# Designing a minibinder for a Pseudoalteromonas flagellar brake protein

The target is a flagellar brake protein from Pseudoalteromonas, possibly a single domain of it.

Target sequence: MLKSQTSVDVSIISQLPTGSTVDIEVIMPAGSKRLKTEFVGYMSGQYIILNCPSAQRLGAALDYVKEGTYVVVRAVLEQGDGQIIAYKSMIKAVTTHPTKLIFLFLPRAVQSYQLREQVRIPTLIPAVFNTSDHSEVGVIKDISLSGLQFDLHSDDVCPNTDLKEQDCEILLEGKQNQQFKLNGEICRVKQKEGLVMLGIKLKNDQTFMEAIMKEYLIDLSVLQADQKE

Starting minibinder: ELERLFRQIKRVLRYIFEEKGIGKEEIRKSEKQFKKFAKGAMKKYKKVEKSGNKEESKEFPQEIPREFLRMLRKILEEI

Predicted complex (target, then binder):
């Protein structure tokens, strides 16, 4: 759970423009499937409308896109502060004419968090870690607008190498063969059974980091739809 | 060198699956898929190296890590 995650009024959903990309997670007994689709509309006090993904894209989830199935929806509010929202709802109906639409019941609450806060978001992003002398593959374990933790297998780091205070580069793969380059400085090195955990202070400007986090957060976010109390 | 990269990617896959609590059967399936991909990539690399195409020879080694990261992302999206 993200520390900056707050519960907001359901009406915030009305701030999404028609056609906005949303992530829908279809909950099934054997697991879940996450897909992208489009927000169509919000009717206050009544329902939310999304486009229905094609049967080909739904695959095994096709049989579950029906009344009574729970879903988690995640979206980015581009207006204002760059909020990310999530909510859990249940499918109210699926239309077939004139086009396929998913009607959702209104959720009990909407969870939100702001990208502008220096909140570390847990993640598991494989990436390449580069210094002047090394190129290694590892995992981004958490990330914020200003920093990240990078985990390397201890076998990939020479025992005598002092990485602290070195400049580094983190290479990520985005969608459609996009590559993102994060520039940073290693400010902390910790060793734990089999791992070398690097604390990295990022040097990229905040606008660039916001764009990367928006792309990854909607796809990789573990933002909880319900408040935990 | 290329073998080192393969070992690193395999360790990353296992690390991520263990952190997600994925069972051994799913891990084994994904490692098998990765091995198939890795063998294909290695054959491509050897072909480019033997062809003598200098432009391709310089670019292909840098492209291999990216191909592996893209494959990892697809595998992880399925779970």
């Amino acid at each position: 759970m993200l520390k900056s995650q707050t519960s907001v009024d359901v009406s915030i959903i009305s701030q999404l423009p028609t056609g906005s990309t949303v992530d829908i997670e279809v909950i099934m007994p054997a697991g879940s499937k996450r897909l992208k689709t489009e927000f169509v509309g919000y009717m206050s006090g009544q329902y939310i409308i999304l486009n229905c993904p094609s049967a080909q894209r739904l695959g095994a989830a096709l049989d579950y896109v029906k009344e009574g199935t729970y879903v988690v929806v995640r979206a980015v509010l581009e207006q204002g502060d760059g909020q990310i929202i999530a909510y859990k709802s249940m499918i109210k109906a699926v239309t077939t004419h004139p086009t396929k639409l998913i009607f959702l019941f209104l959720p009990r609450a909407v969870q939100s968090y702001q990208l502008r806060e220096q909140v570390r978001i847990p993640t598991l992003i494989p990436a390449v870690f580069n210094t002047s002398d090394h190129s290694e593959v590892g995992v981004i374990k958490d990330i914020s607008l200003s920093g990240l933790q990078f985990d390397l297998h201890s076998d990939d780091v020479c025992p005598n190498t002092d990485l602290k205070e070195q400049d580094c580069e983190i290479l990520l793969e985005g969608k459609q063969n996009q590559q993102f380059k994060l520039n940073g400085e290693i400010c902390r090195v910790k060793q734990k059974e089999g791992l070398v955990m690097l604390g990295i202070k990022l040097k990229n400007d905040q606008t660039f980091m916001e764009a990367i986090m928006k792309e990854y957060l909607i796809d990789l976010s573990v933002l909880q739809a319900d408040q935990k109390e | 060198e290329l073998e080192r990269l393969f070992r690193q990617i395999k360790r990353v896959l296992r690390y991520i699956f263990e952190e997600k609590g994925i069972g051994k059967e799913e891990i084994r399936k994904s490692e098998k898929q990765f091995k198939k991909f890795a063998k294909g990539a290695m054959k491509k690399y050897k072909k480019v190296e033997k062809s003598g195409n200098k432009e391709e020879s310089k670019e292909f080694p840098q492209e291999i890590p990216r191909e592996f990261l893209r494959m990892l992302r697809k595998i992880l999206e399925e779970i």

All structures here are predicted, and every effect on binding is judged by computation from the modelled interface, not measured.

Design 1. Pro65Arg and Arg70Lys, in helix 3 of the binder, leave predicted affinity essentially unchanged. Pro65 only grazes the target's Val128, whereas arginine lies against Val128, Ser135 and Val137 and hydrogen-bonds to Ser135. Lys70 keeps the hydrogen bond to target Asn177 but loses the salt bridge to Glu173. Gain and loss may cancel, or both may be minor. The starting sequence remains the current lead.

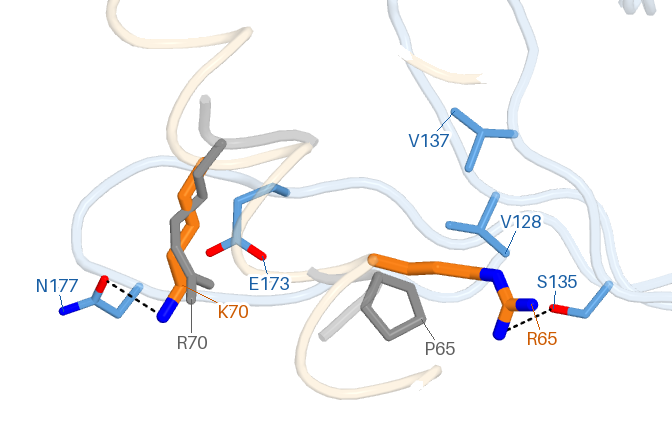
Arg70Lys and Pro65Arg near target Val128, Ser135, Val137, Glu173 and Asn177, with old side chains gray, new ones orange and target residues blue. The close-ups each come from a single predicted structure, whose polar contacts are dashed; the description keeps to bonds found in a majority of the models.

Design 2. With Tyr15Gln in helix 1 and Leu69Thr in helix 3, predicted affinity is lower. Tyr15 rests on the target's Val139, Asp151 and Leu195 and hydrogen-bonds to Lys141 and Asp151; glutamine hardly reaches them. Leu69 covers target Pro126, Ala127 and Glu173, but the smaller threonine meets only Ala127. Both mutations remove hydrophobic packing, so either could be responsible.

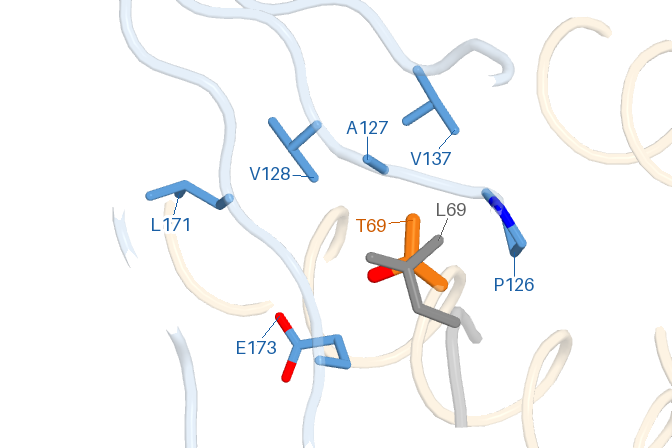
Leu69Thr beside target Pro126, Ala127, Val128 and Glu173.

Design 3. Arg4Ile and Tyr15Phe, both in helix 1, give a far lower predicted affinity. Isoleucine gives up Arg4's salt bridge to target Glu136 and finds no lasting contact. Phenylalanine still sits against target Val139 and Lys141 but, lacking a hydroxyl, cannot hydrogen-bond to Lys141 or Asp151. These polar links probably matter, though their shares of the loss cannot be separated.

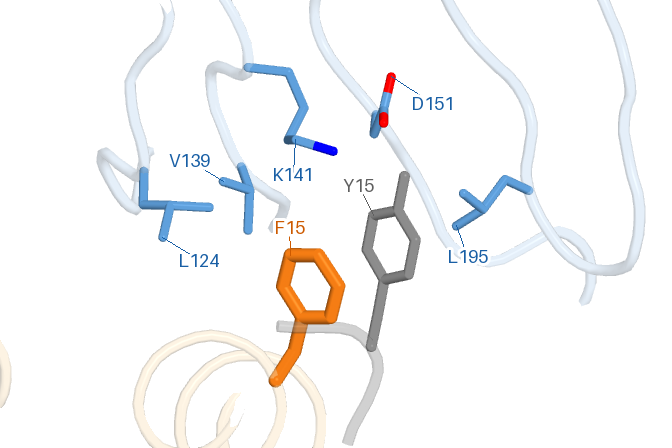
Tyr15Phe among target Val139, Lys141, Asp151 and Leu195.

Design 4. Predicted affinity is lower for Arg66Leu with Arg73Phe, in helix 3. Leu66 touches the target's Leu171 and Gln179 but forfeits a salt bridge to Glu173 and a hydrogen bond to the Asn177 backbone. Phe73 trades hydrogen bonds to the backbone of target Glu173 and Gly174 for packing against Pro126, Glu173, Tyr216 and Leu220. The added nonpolar contact apparently fails to repay the polar losses.

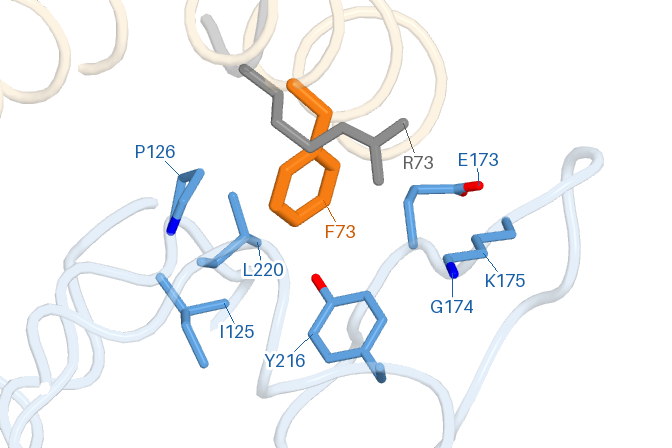
Arg73Phe near target Pro126, Glu173, Gly174, Tyr216 and Leu220.

Design 5. The helix 3 pair Leu69Arg and Leu76Phe lowers predicted affinity. Arg69 leaves target Pro126 and Ala127 for Val128 and Leu171, forming a salt bridge to Glu173 and a hydrogen bond to Gln179. Meanwhile, the binder's Arg70 loses its own bridge to Glu173, suggesting that the arginines compete. Phe76 contacts target Pro126 much as leucine does.

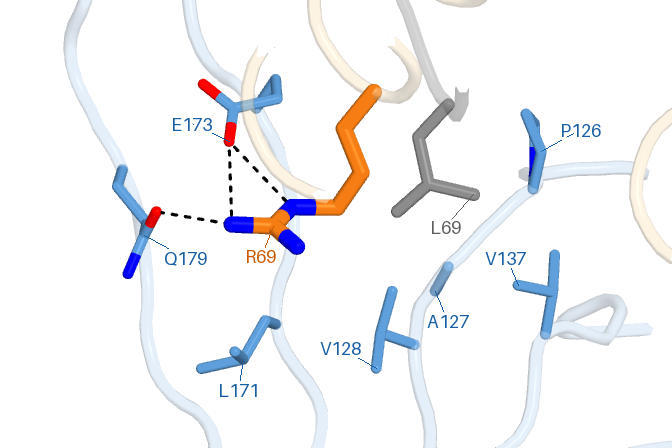
Leu69Arg with target Pro126, Ala127, Val128, Leu171, Glu173 and Gln179.

Design 6. Combining Lys20Glu in helix 1 with Arg70Ile in helix 3 also yields lower predicted affinity. Position 20 stays against target Leu124 despite its reversed charge. Ile70 still touches target Glu173 but can form neither the salt bridge to it nor the hydrogen bond to Asn177. That is the visible loss, although the charge reversal may contribute.

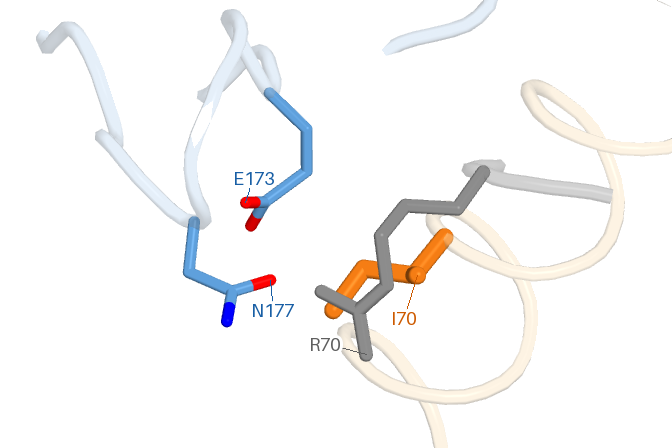
Arg70Ile next to target Glu173 and Asn177.

Design 7. When Tyr15His is paired with Arg70Ala, predicted affinity is far lower. The shorter histidine retains only target Val139, losing Leu195 and the hydrogen bonds to Lys141 and Asp151. Ala70 merely touches target Glu173. Both helices thus lose polar anchors at once, a plausible reason for so large a drop.

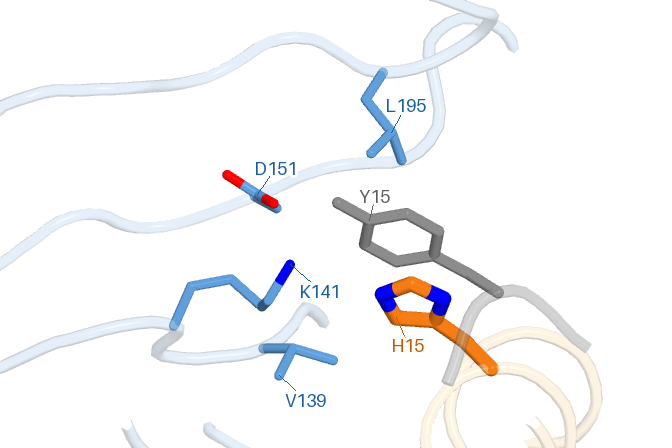
Tyr15His among target Val139, Lys141, Asp151 and Leu195.

Design 8. Gln8Ser and Ile9Met, neighbors in helix 1, produce a higher predicted affinity. Gln8 hydrogen-bonds to target Glu136 and the Val137 backbone while leaning on Val137 and Asp156; the compact serine hydrogen-bonds to Glu136 and Asp156. Met9 has less contact with target Val137 than isoleucine, and the binder's Phe68 now packs there. With contacts lost as well as gained, the cause is unclear. This design becomes the current lead.

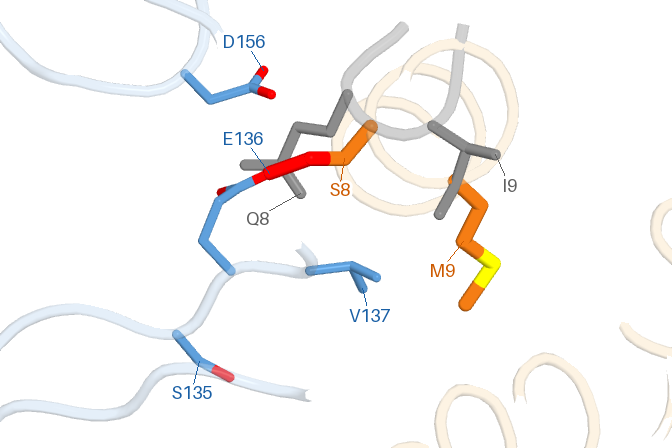
Gln8Ser and Ile9Met by target Glu136, Val137 and Asp156.

Design 9. Arg11Leu in helix 1 and Glu78Arg in helix 3 make no clear difference to predicted affinity. Leu11 keeps the contact with target His153 but drops the salt bridge to Asp156, and position 78 stays off the target. The binder's Tyr15 also loses target Asp151 while gaining His153. The Arg11 bridge seems dispensable here, and the current lead stays.

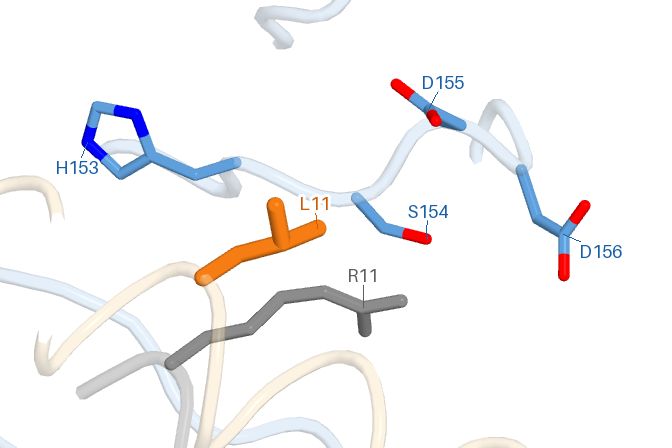
Arg11Leu near target His153, Asp155 and Asp156.

Design 10. Predicted affinity is lower after Ile16Gln and Lys20Arg in helix 1. Ile16 sits on the target's nonpolar Pro126 and Val139; glutamine gives up Val139, turning to Leu124 and hydrogen-bonding to its backbone. Arg20 leaves target Leu124 and approaches target Arg34, a like charge. Poorer hydrophobic matching and repulsion are both plausible causes.

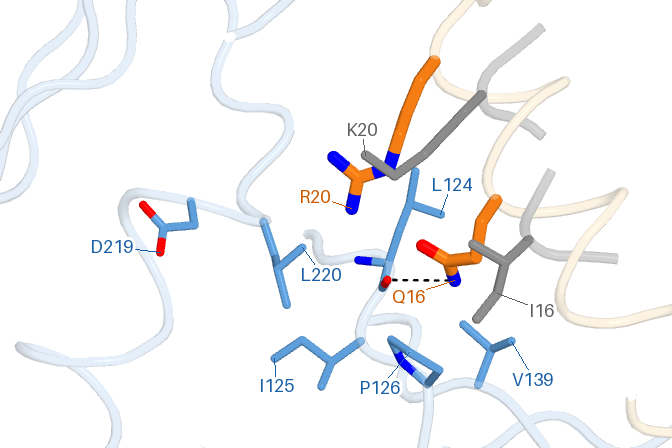
Ile16Gln and Lys20Arg around target Leu124, Pro126 and Val139.

Design 11. For Pro65Arg with Met71Phe, in helix 3, predicted affinity is higher. Arginine again spans target Val128, Ser135 and Val137, which proline leaves nearly bare, and hydrogen-bonds to the Ser135 backbone. The binder's Gln62 gains a hydrogen bond to target Asn130, and its Leu69 reaches Val128. Position 71 makes no stable target contact either way. Arg65 is the more visible explanation, but an indirect effect of Phe71 remains possible. Both mutations join the current lead.

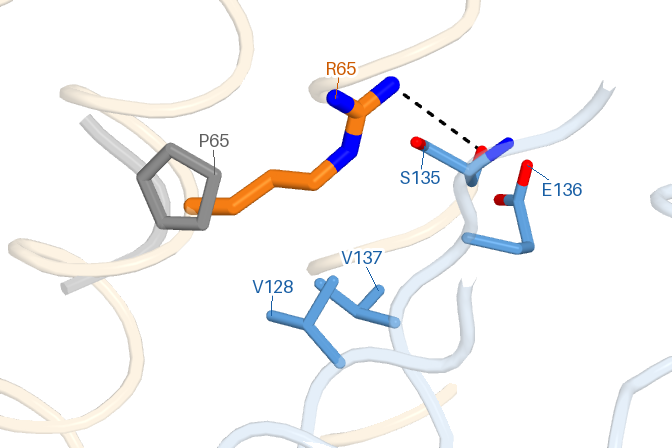
Pro65Arg over target Val128, Ser135, Glu136 and Val137.

Design 12. Glu25Arg in helix 2 and Arg66Leu in helix 3 hold predicted affinity about level. Position 25 does not engage the target. In the current lead, Arg66 only rests against target Gln179, and leucine exchanges this for Leu171. Unlike in design 4, it has no salt bridge to lose, which may explain the tolerance. Neither mutation is kept.

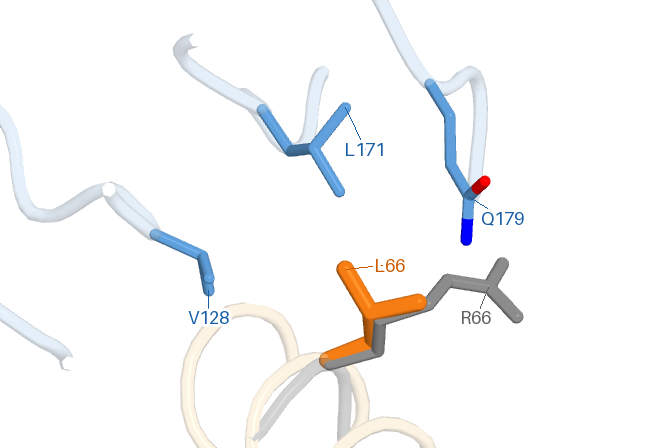
Arg66Leu near target Val128, Leu171 and Gln179, with the old binder laid onto the new pose.

Design 13. Predicted affinity is similarly unchanged by Arg66Leu with Arg70Lys. Leu66 again moves from target Gln179 to Leu171. Lys70 loses the hydrogen bond to target Asn177 but stays against Glu173, with a backbone hydrogen bond there. As in design 1, a long, positive side chain seems adequate beside this glutamate. The current lead stands.

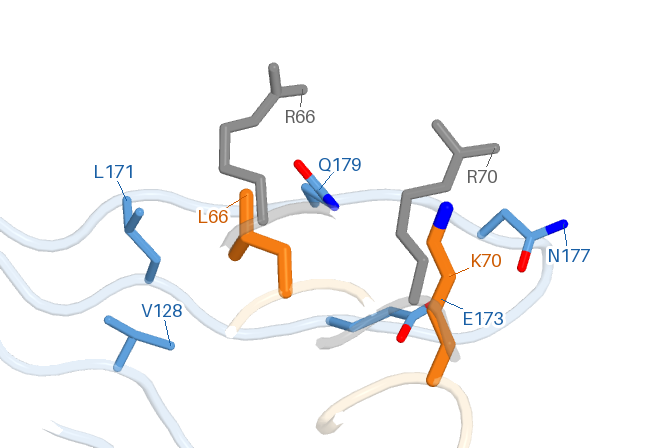
Arg70Lys and Arg66Leu beside target Leu171, Glu173, Asn177 and Gln179.

Design 14. Phe68Met and Leu69Phe, in helix 3, bring a far lower predicted affinity. Met68 loses a faint contact with target Val137, while Phe69 keeps all of leucine's partners and adds Val137. However, the binder's Arg65 loses its hold on target Ser135, and its Gln62 no longer bonds to Asn130. The bulky ring may displace this part of the helix, or losing Phe68 may disturb the binder's own packing.

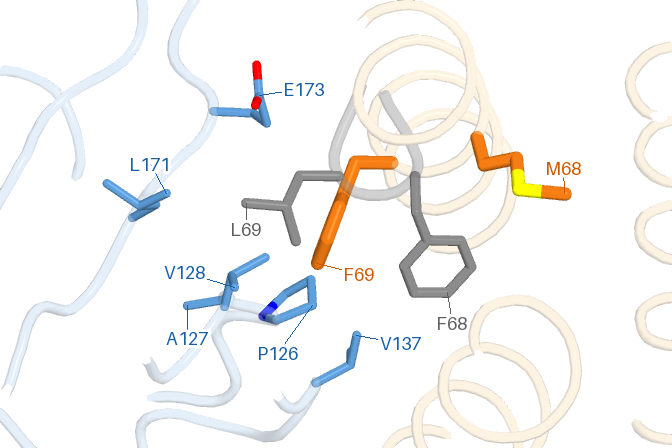
Leu69Phe and Phe68Met near target Pro126, Ala127, Val128, Val137 and Glu173.

Design 15. Ser8Gln and Arg65Pro restore two starting residues, and predicted affinity is lower. Gln8 keeps serine's hydrogen bond to target Asp156 and adds others to Glu136 and the Val137 backbone. Pro65, though, only brushes target Val128 and Val137 and loses Ser135, and the binder's Gln62 releases Asn130. This fits a useful role for Arg65 without isolating it. The current lead is retained.

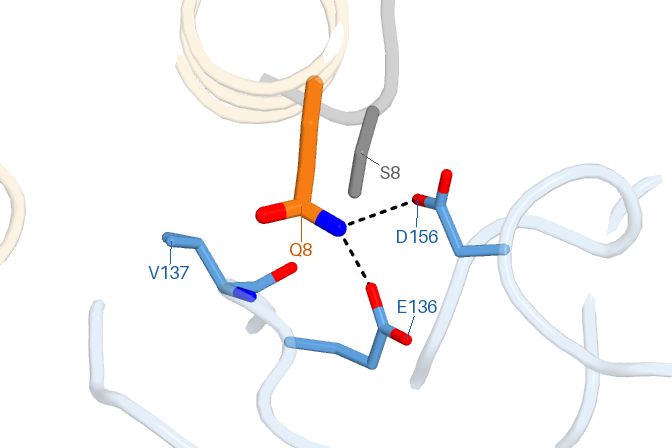
Ser8Gln by target Glu136, Val137 and Asp156.

The best overall is design 11, carrying Gln8Ser, Ile9Met, Pro65Arg and Met71Phe. Its predicted affinity is far higher than that of the starting sequence, and its interface is modelled with confidence.

Final minibinder: ELERLFRSMKRVLRYIFEEKGIGKEEIRKSEKQFKKFAKGAMKKYKKVEKSGNKEESKEFPQEIRREFLRFLRKILEEI

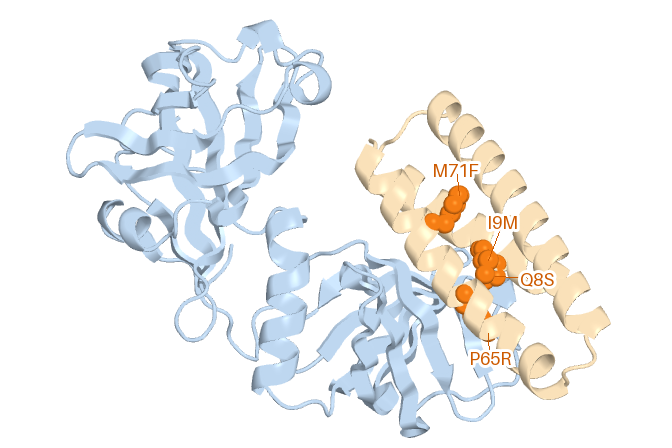
The whole final complex, with the target pale blue, the binder pale orange and side chains that differ from the start as orange spheres.

For this target, the predictions favor helices 1 and 3 presenting a hydrophobic center with polar edges, although pairing the mutations leaves each residue's role an inference. In the center, the binder's Val12, Ile16, Leu69 and Leu72 cover the target's Pro126 to Val128 and Val137 to Val139. Position 69 appears to need leucine's size and nonpolar character, as designs with smaller, charged or aromatic replacements all fare worse. Position 15 favors tyrosine, whose ring meets target Val139 and Leu195 while its hydroxyl reaches Lys141 and Asp151.

At the edges, the favored binder has Arg4 facing target Glu136, a small polar Ser8 by Asp156, Glu19 paired with Lys141, Arg65 lying across Val128, Ser135 and Val137, and arginine or lysine at 70 beside Glu173. Binder positions 11 and 66 can accept leucine in the later leads. The predictions argue against replacing Tyr15, making position 16 polar, making position 70 nonpolar, or placing a positive charge close to target Arg34. They also caution against choosing a side chain simply because it touches more of the target, since its neighbors may lose their own contacts.